The target was 7,8-dihydroneopterin aldolase: MTQGRLVLQGLVFHAYHGHCPEEAVLGGRFVVDVEMRLSLAEIQDDLSRTVDYAQVYERVRQEVTGQRRRLIETLADQIAERLWQSYPQLEALTVRVHKPHAPLPGLFEDVYVEVDRRRAVSRAEAS

The starting binder was a nanobody, numbered sequentially along its chain: EVQLVESGGGLVQPGGSLRLSCAASGRTSSLYKMGWFRQAPGQEREFVALILWRNGSADYSDSAKGRFTISRDNAKNTVYLQMNSLKPEDTGVYFCAALTAGPDAKAYWGQGTQVTVSS

This is the structural model for those sequences.
């Protein structure tokens, strides 16, 4: 069984998330990465047999440009939950939300949160 | 306290160009971002472009990409918006905005400059 990753990396949006009220006024850059682990066996060059990354993009866009969140942790969790529910064939999911223009006083390259989902593994105690 | 003064608006034909300027004065040492928003009558103010003061990294709205360019001159505390290939849909009041950094971050707005694109 071939396991693979489907990755949408570096999805850039302008949005208004942030704890500081002034961030809600001007907004800023947000970047989303999505890594999906799934079986690539039996795809047969058929879009219906895999995850459609254009649909994934649109679902992410709706979450990022929809309800304002005070915390990127909440945004990342909501994106992950929506994708997790939409694609039961995923074996694992990682979502990263980056806020590279966070209004911190020092020099830095990035601030991000990462959330993970995995299918529950049921294991009976062997005796 | 930061004060923002816009200039460069006007009447222009479709396909034409304008260059907006915004000079910042006052306590500018903590400037973090500057940029441009616009508002057509009866509509909400919408994002056009922002530039990060320290490194010049810029973000644009979908409607601005490829046609508008934001730039900065740190020595003059001034940000510019070069607007090319103007369309009637670009008509509105263009506001300069600034955000300061730190725990007491504040947003500041200019008075706005009118841009009218009509044949």
């Amino acid at each position: 069984m071939t396991q693979g990753r489907l990755v949408l990396q570096g999805l850039v949006f302008h949005a208004y998330h942030g704890h500081c009220p002034e961030e809600a006024v001007l907004g800023g850059r947000f970047v989303v990465d999505v890594e999906m682990r799934l079986s690539l066996a039996e795809i047969q060059d058929d879009l219906s047999r895999t995850v459609d990354y254009a649909q994934v993009y649109e679902r992410v866009r709706q979450e990022v440009t929809g309800q304002r969140r005070r915390l990127i942790e909440t945004l990342a969790d909501q994106i992950a939950e929506r994708l997790w529910q939409s694609y039961p064939q995923l074996e694992a999911l990682t979502v990263r939300v980056h806020k590279p223009h966070a209004p911190l006083p020092g020099l830095f390259e990035d601030v991000y949160v990462e959330v993970d989902r995995r299918r529950a593994v049921s294991r009976a105690e062997a005796s | 306290e930061v004060q923002l003064v816009e200039s460069g608006g006007g009447l222009v034909q479709p396909g034409g160009s304008l260059r907006l300027s915004c000079a910042a004065s006052g306590r500018t040492s903590s400037l973090y971002k500057m940029g441009w928003f616009r508002q057509a009558p009866g509509q909400e103010r919408e994002f056009v472009a922002l530039i990060l003061w320290r490194n010049g990294s810029a973000d644009y709205s979908d409607s601005a990409k490829g046609r508008f360019t934001i730039s900065r001159d740190n020595a003059k505390n001034t940000v510019y918006l070069q607007m090319n290939s103007l369309k009637p849909e670009d008509t509105g009041v263009y506001f300069c905005a600034a955000l300061t950094a730190g725990p007491d971050a504040k947003a500041y707005w200019g008075q706005g400059t009118q841009v009218t694109v009509s044949s």

All structures and effects on binding described here were computational predictions, not measurements.

## Round 1: D59Q

The first swap was D59Q, in the nanobody's CDR2, where the aspartate lay against target R29 and formed a salt bridge with it. The variant was expected to be a weaker binder than the starting sequence, which remained the working design. No reliable pose emerged for it. Glutamine can form hydrogen bonds but carries no charge, so losing the attraction to arginine was a plausible cause.

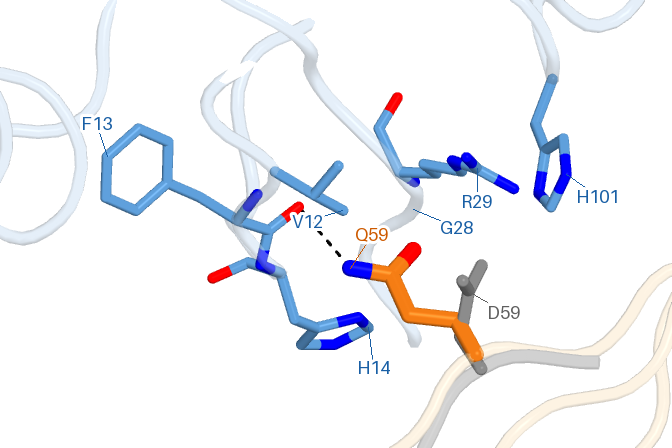
D59Q is shown with the old side chain in gray, the new one in orange, and target residues including H14, R29 and H101 in blue. In every panel, a dashed line is a polar contact in that particular model; only those that persist from model to model count as bonds in the text.

## Round 2: S57G

Nearby in CDR2, S57G removed a serine that hydrogen-bonded to target R29. This swap was computed to be unfavorable and was dropped. The variant's placement was too uncertain for its contacts to be read. Glycine has no side chain to offer the arginine, and it may also have made the loop more flexible.

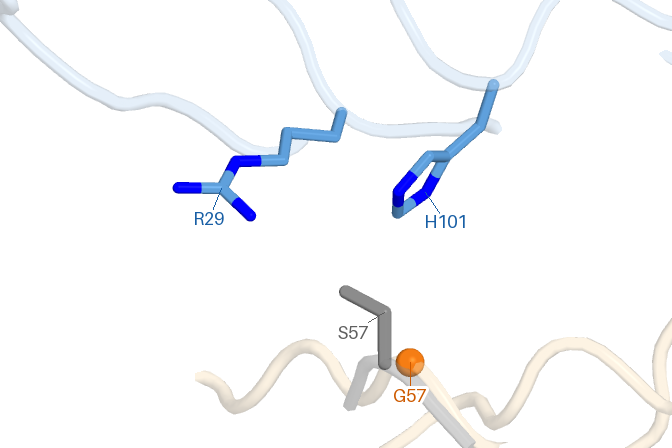
The S57G swap is shown beside target R29 and H101.

## Round 3: D59Y

D59Y put a tyrosine in place of the aspartate that formed the salt bridge with target R29. The result was expected to be a weaker binder, so D59 stayed. There was no trustworthy structure to inspect, but both a neutral amide and an aromatic ring had now fallen short here, which suggested that the negative charge mattered.

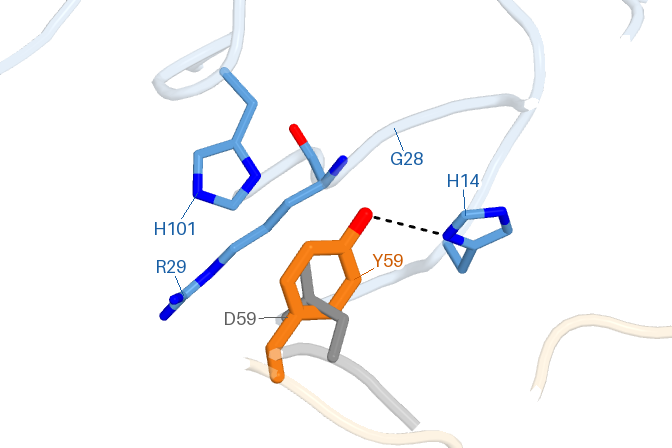
D59Y is drawn with target H14, G28, R29 and H101.

## Round 4: L50W

The CDR2 residue L50 made a hydrophobic contact with target L26, and L50W replaced it with the largest aromatic side chain. The swap was computed to be unfavorable and was not kept. The complex could not be modelled with confidence. Tryptophan may have been too bulky for a spot where leucine already met leucine.

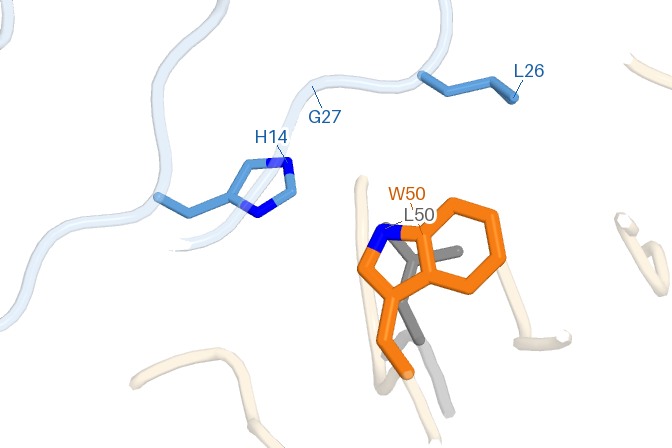
L50W appears alongside target H14, L26 and G27.

## Round 5: L50F

L50F exchanged the same leucine, still resting on target L26, for a smaller aromatic residue. A weaker binder was expected, and the working design stayed as it was. Again the pose was uncertain. Since both replacements were hydrophobic, the likely problem was size or shape, with flat, rigid rings fitting less well than a branched aliphatic chain.

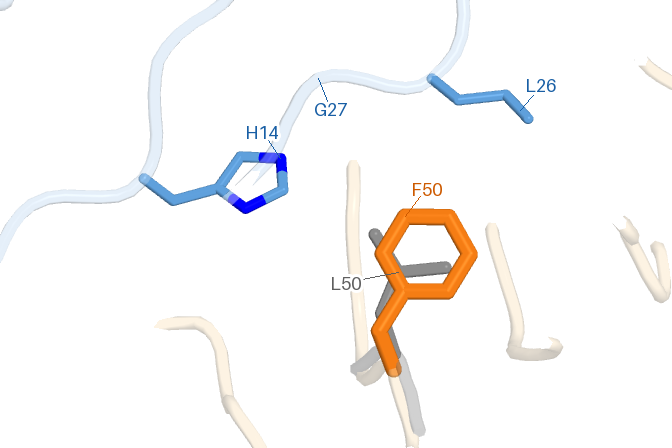
L50F is shown near target H14, L26 and G27.

## Round 6: S57D

S57D placed an aspartate where the binder's serine hydrogen-bonded to target R29. The variant was expected to be a stronger binder and became the working design.

D57 formed a salt bridge with R29, and it also hydrogen-bonded to target H101 and lay against it. A carboxylate probably suited this site because it could complement the arginine's positive charge while reaching the histidine. That reading also fitted round 2, in which glycine could do neither.

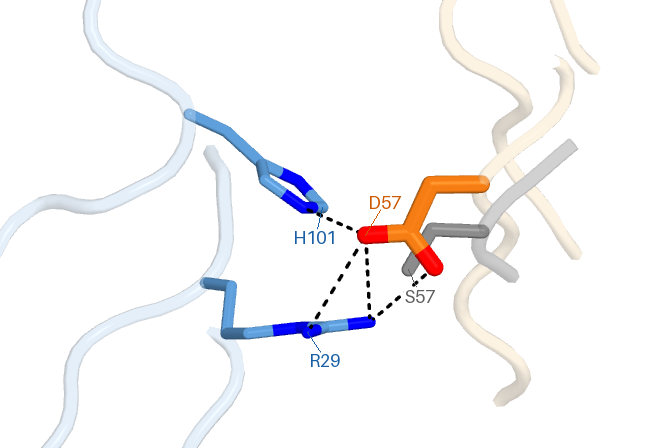
S57D is drawn together with target R29 and H101.

## Round 7: L99I

L99I changed a CDR3 leucine to its isomer. This leucine had touched target L26 in the starting model, but in the working design it rested against target E23. The swap was computed to be unfavorable and was set aside. I99 contacted target E22 and L26 instead of E23. Isoleucine branches closer to the backbone, and that difference in shape may have cost it the E23 contact.

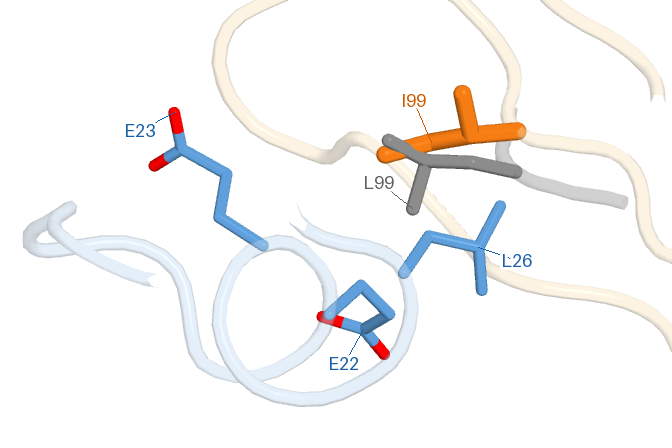
L99I is shown among target E22, E23 and L26.

## Round 8: Y32R

In CDR1, Y32R replaced a tyrosine that hydrogen-bonded to the backbone of target H101 and A102 and packed against H101, A102 and P103. The arginine variant was expected to be a weaker binder, so the tyrosine was retained.

R32 preserved the backbone hydrogen bonds and the H101 contact but no longer packed against A102 or P103. Aromatic rings often sit well on proline, and the loss of that pairing was a likely reason for the decline.

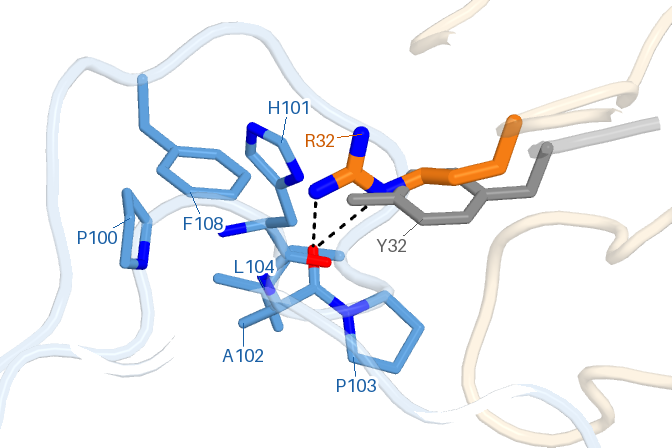
Y32R appears with target residues including H101, A102 and P103.

## Round 9: L99K

L99K introduced a positive charge in place of the binder leucine that leaned on target E23. It was computed to be strongly unfavorable and was discarded. No dependable pose was found, so there was no evidence that lysine paired with the glutamate. One possibility was that the position needed nonpolar packing and that partly burying a charge there was costly.

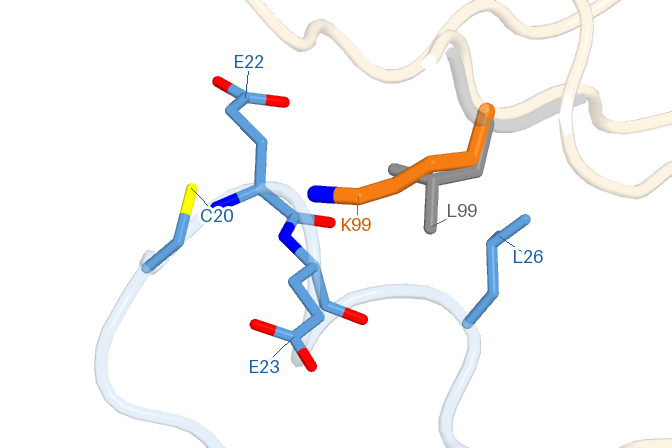
The L99K variant is laid onto the earlier design's pose, with target C20, E22, E23 and L26 drawn.

## Round 10: A97W

At the base of CDR3, A97 touched target L26 with its methyl group, and A97W greatly enlarged that side chain. The variant was expected to be a much weaker binder, and alanine stayed. Its binding geometry could not be assigned reliably. Binder F37, L50 and W109 already surrounded L26, so there was probably little room for another large ring system.

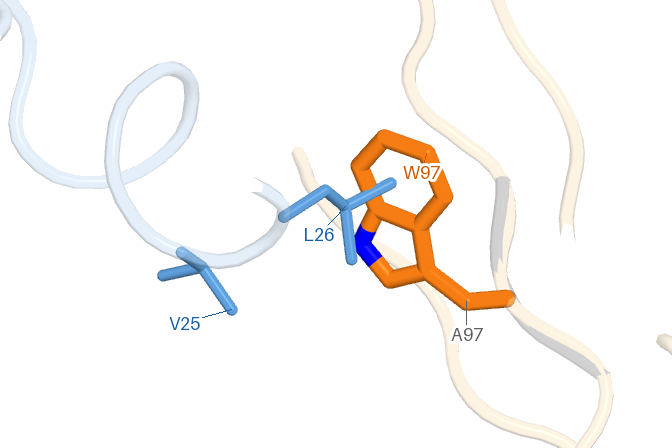
The A97W variant is superimposed on the earlier design's pose beside target V25 and L26.

## Round 11: A107F

A107F altered a CDR3 alanine that contacted target V25 and used its backbone to hydrogen-bond to target E22. This swap was computed to be highly unfavorable and was not carried forward. Without a credible pose, the cause remained uncertain. A phenyl ring might have pushed the loop away from the target helix, disturbing the close approach that the backbone bond required.

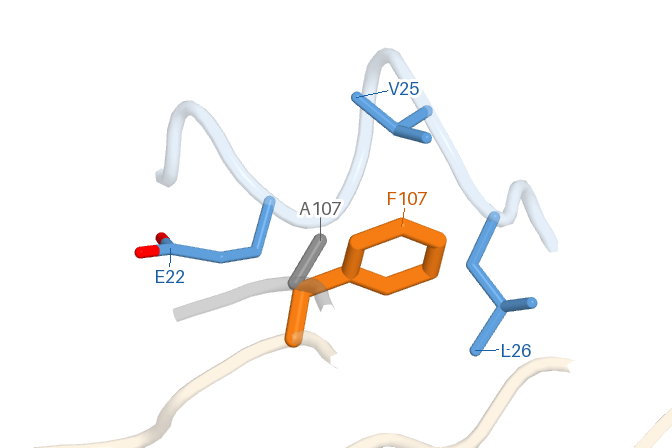
A107F is shown next to target E22, V25 and L26.

## Round 12: L99Y

L99Y put an aromatic side chain at the CDR3 position where leucine met target E23. A far weaker binder was expected, and L99 was kept.

Y99 lay against target E22, L26 and P103 rather than E23. Binder A107 gained packing against E22 but lost target V25, while binder A97 lost target L26. The tyrosine seemed to make its new contacts at the expense of its neighbors' hydrophobic fit against the helix.

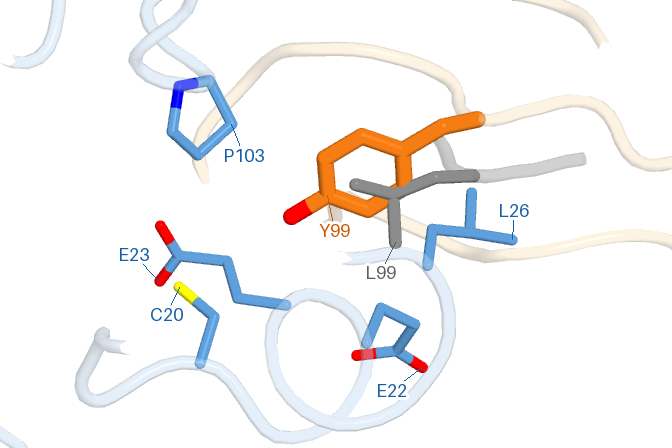
L99Y is drawn with target C20, E22, E23, L26 and P103.

## Round 13: Y32H

Y32H substituted a smaller ring for the CDR1 tyrosine, which lay along target H101, A102 and P103 and hydrogen-bonded to the backbone of H101 and A102. The swap was computed to be favorable and joined S57D in the working design.

H32 kept only the bond to the H101 backbone and the packing against P103. Elsewhere, binder G102 in CDR3 gained a backbone-to-backbone hydrogen bond with target P103. Unlike arginine, histidine held a ring against the proline, and its compactness may have let CDR3 settle closer.

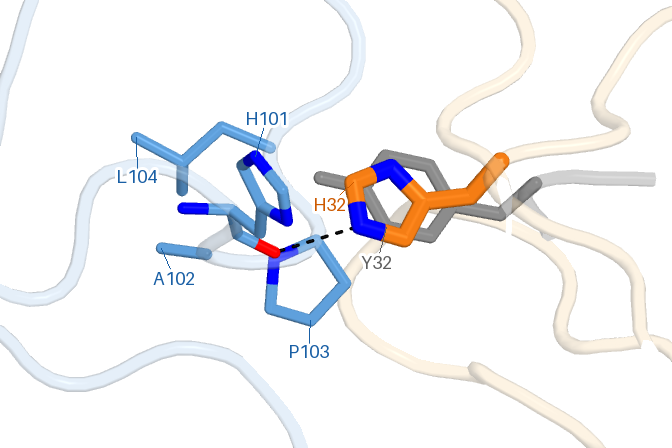
Y32H appears beside target H101, A102, P103 and L104.

## Round 14: A105Y

A105Y enlarged a CDR3 alanine that only grazed target C20 and E22. The effect was computed to be roughly neutral, and the swap was not adopted. Y105 packed against target C20 and P103, and binder L99 also picked up a contact with P103. The added contacts did not explain why predicted binding stayed level.

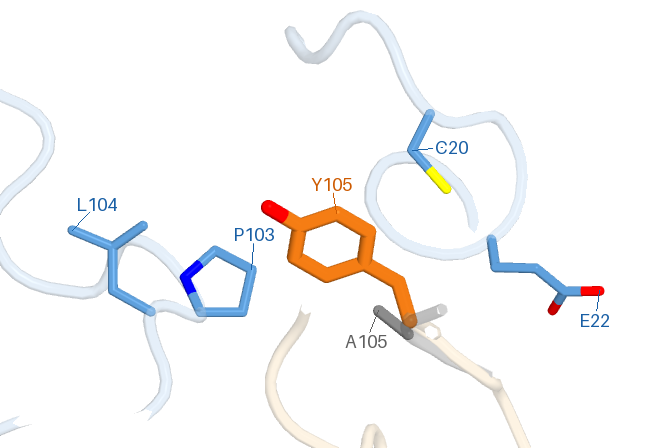
A105Y is shown with target C20, E22, P103 and L104.

## Round 15: A105I

A105I gave the same alanine, with its marginal reach to target C20 and E22, a branched aliphatic replacement. This variant was expected to be a stronger binder and became the working design.

I105 nestled against target C20, E23 and P103. Tyrosine had also reached C20 and P103, so touching those residues was apparently not enough. Isoleucine's advantage may have come from the extra contact with E23 or from a snugger nonpolar fit.

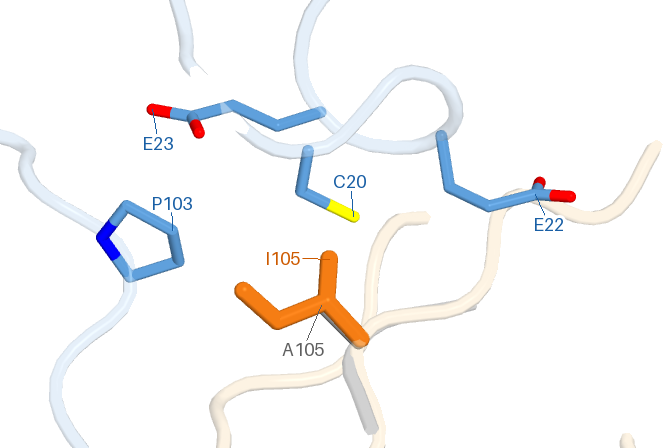
A105I is drawn among target C20, E22, E23 and P103.

## Round 16: W53L

W53L replaced a CDR2 tryptophan that had no consistent contact with the target. Binding was expected to be essentially unchanged, and the working design kept W53. Leucine found no lasting partner either, which suggested that this side chain contributed little to the interface.

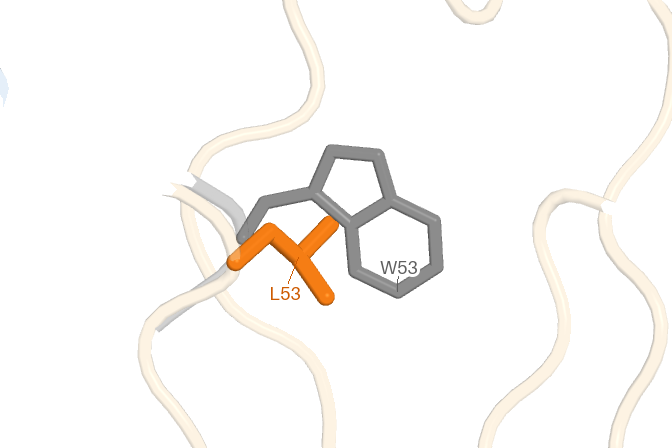
W53L is shown with no target residue close enough to be drawn.

## What the predictions favored

The best design carried S57D, Y32H and A105I and was expected to be a much stronger binder than the starting nanobody. Its interface was modelled with confidence.

Its sequence was: EVQLVESGGGLVQPGGSLRLSCAASGRTSSLHKMGWFRQAPGQEREFVALILWRNGDADYSDSAKGRFTISRDNAKNTVYLQMNSLKPEDTGVYFCAALTAGPDIKAYWGQGTQVTVSS

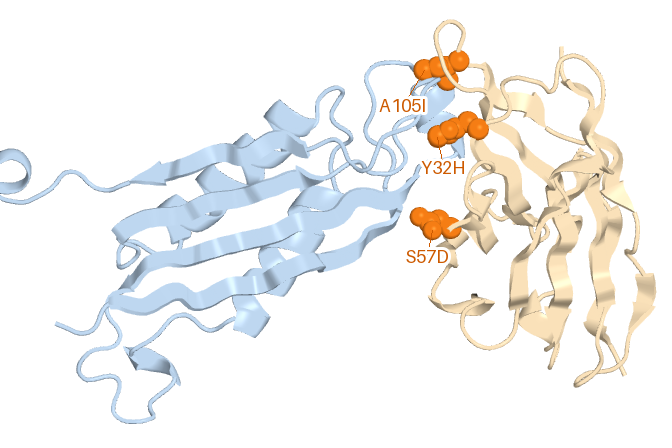
The whole final complex is shown with the target in pale blue, the binder in pale orange, and the side chains changed by Y32H, S57D and A105I as orange spheres.

Around target R29, the predictions favored short acidic side chains at binder positions 57 and 59. Both formed salt bridges with the arginine, and D57 also engaged target H101. At position 32 they favored a compact ring that could rest on target P103 while hydrogen-bonding to the H101 backbone. At position 105 they preferred a branched hydrophobic side chain spanning target C20, E23 and P103.

Along the target helix bearing E22, E23, V25 and L26, the preferred binder residues were the original leucines at 50 and 99 and alanines at 97 and 107. Framework residues F37 and W109 completed that hydrophobic patch. Elsewhere, binder F47 and L52 touched target H14 and H101, respectively, while binder K33 and R54 hydrogen-bonded to the target backbone at G27 and F108. None of these supporting positions was varied, so their preferences remained unknown.

The predictions argued against neutralizing binder D59, removing the side chain at 57, putting aromatic rings at 50, or trading the ring at 32 for arginine. Even isoleucine was disfavored at 99. The largest computed penalties came from lysine or tyrosine at that position and from bulky aromatics at 97 and 107, where the fit against the helix appeared to leave little spare room.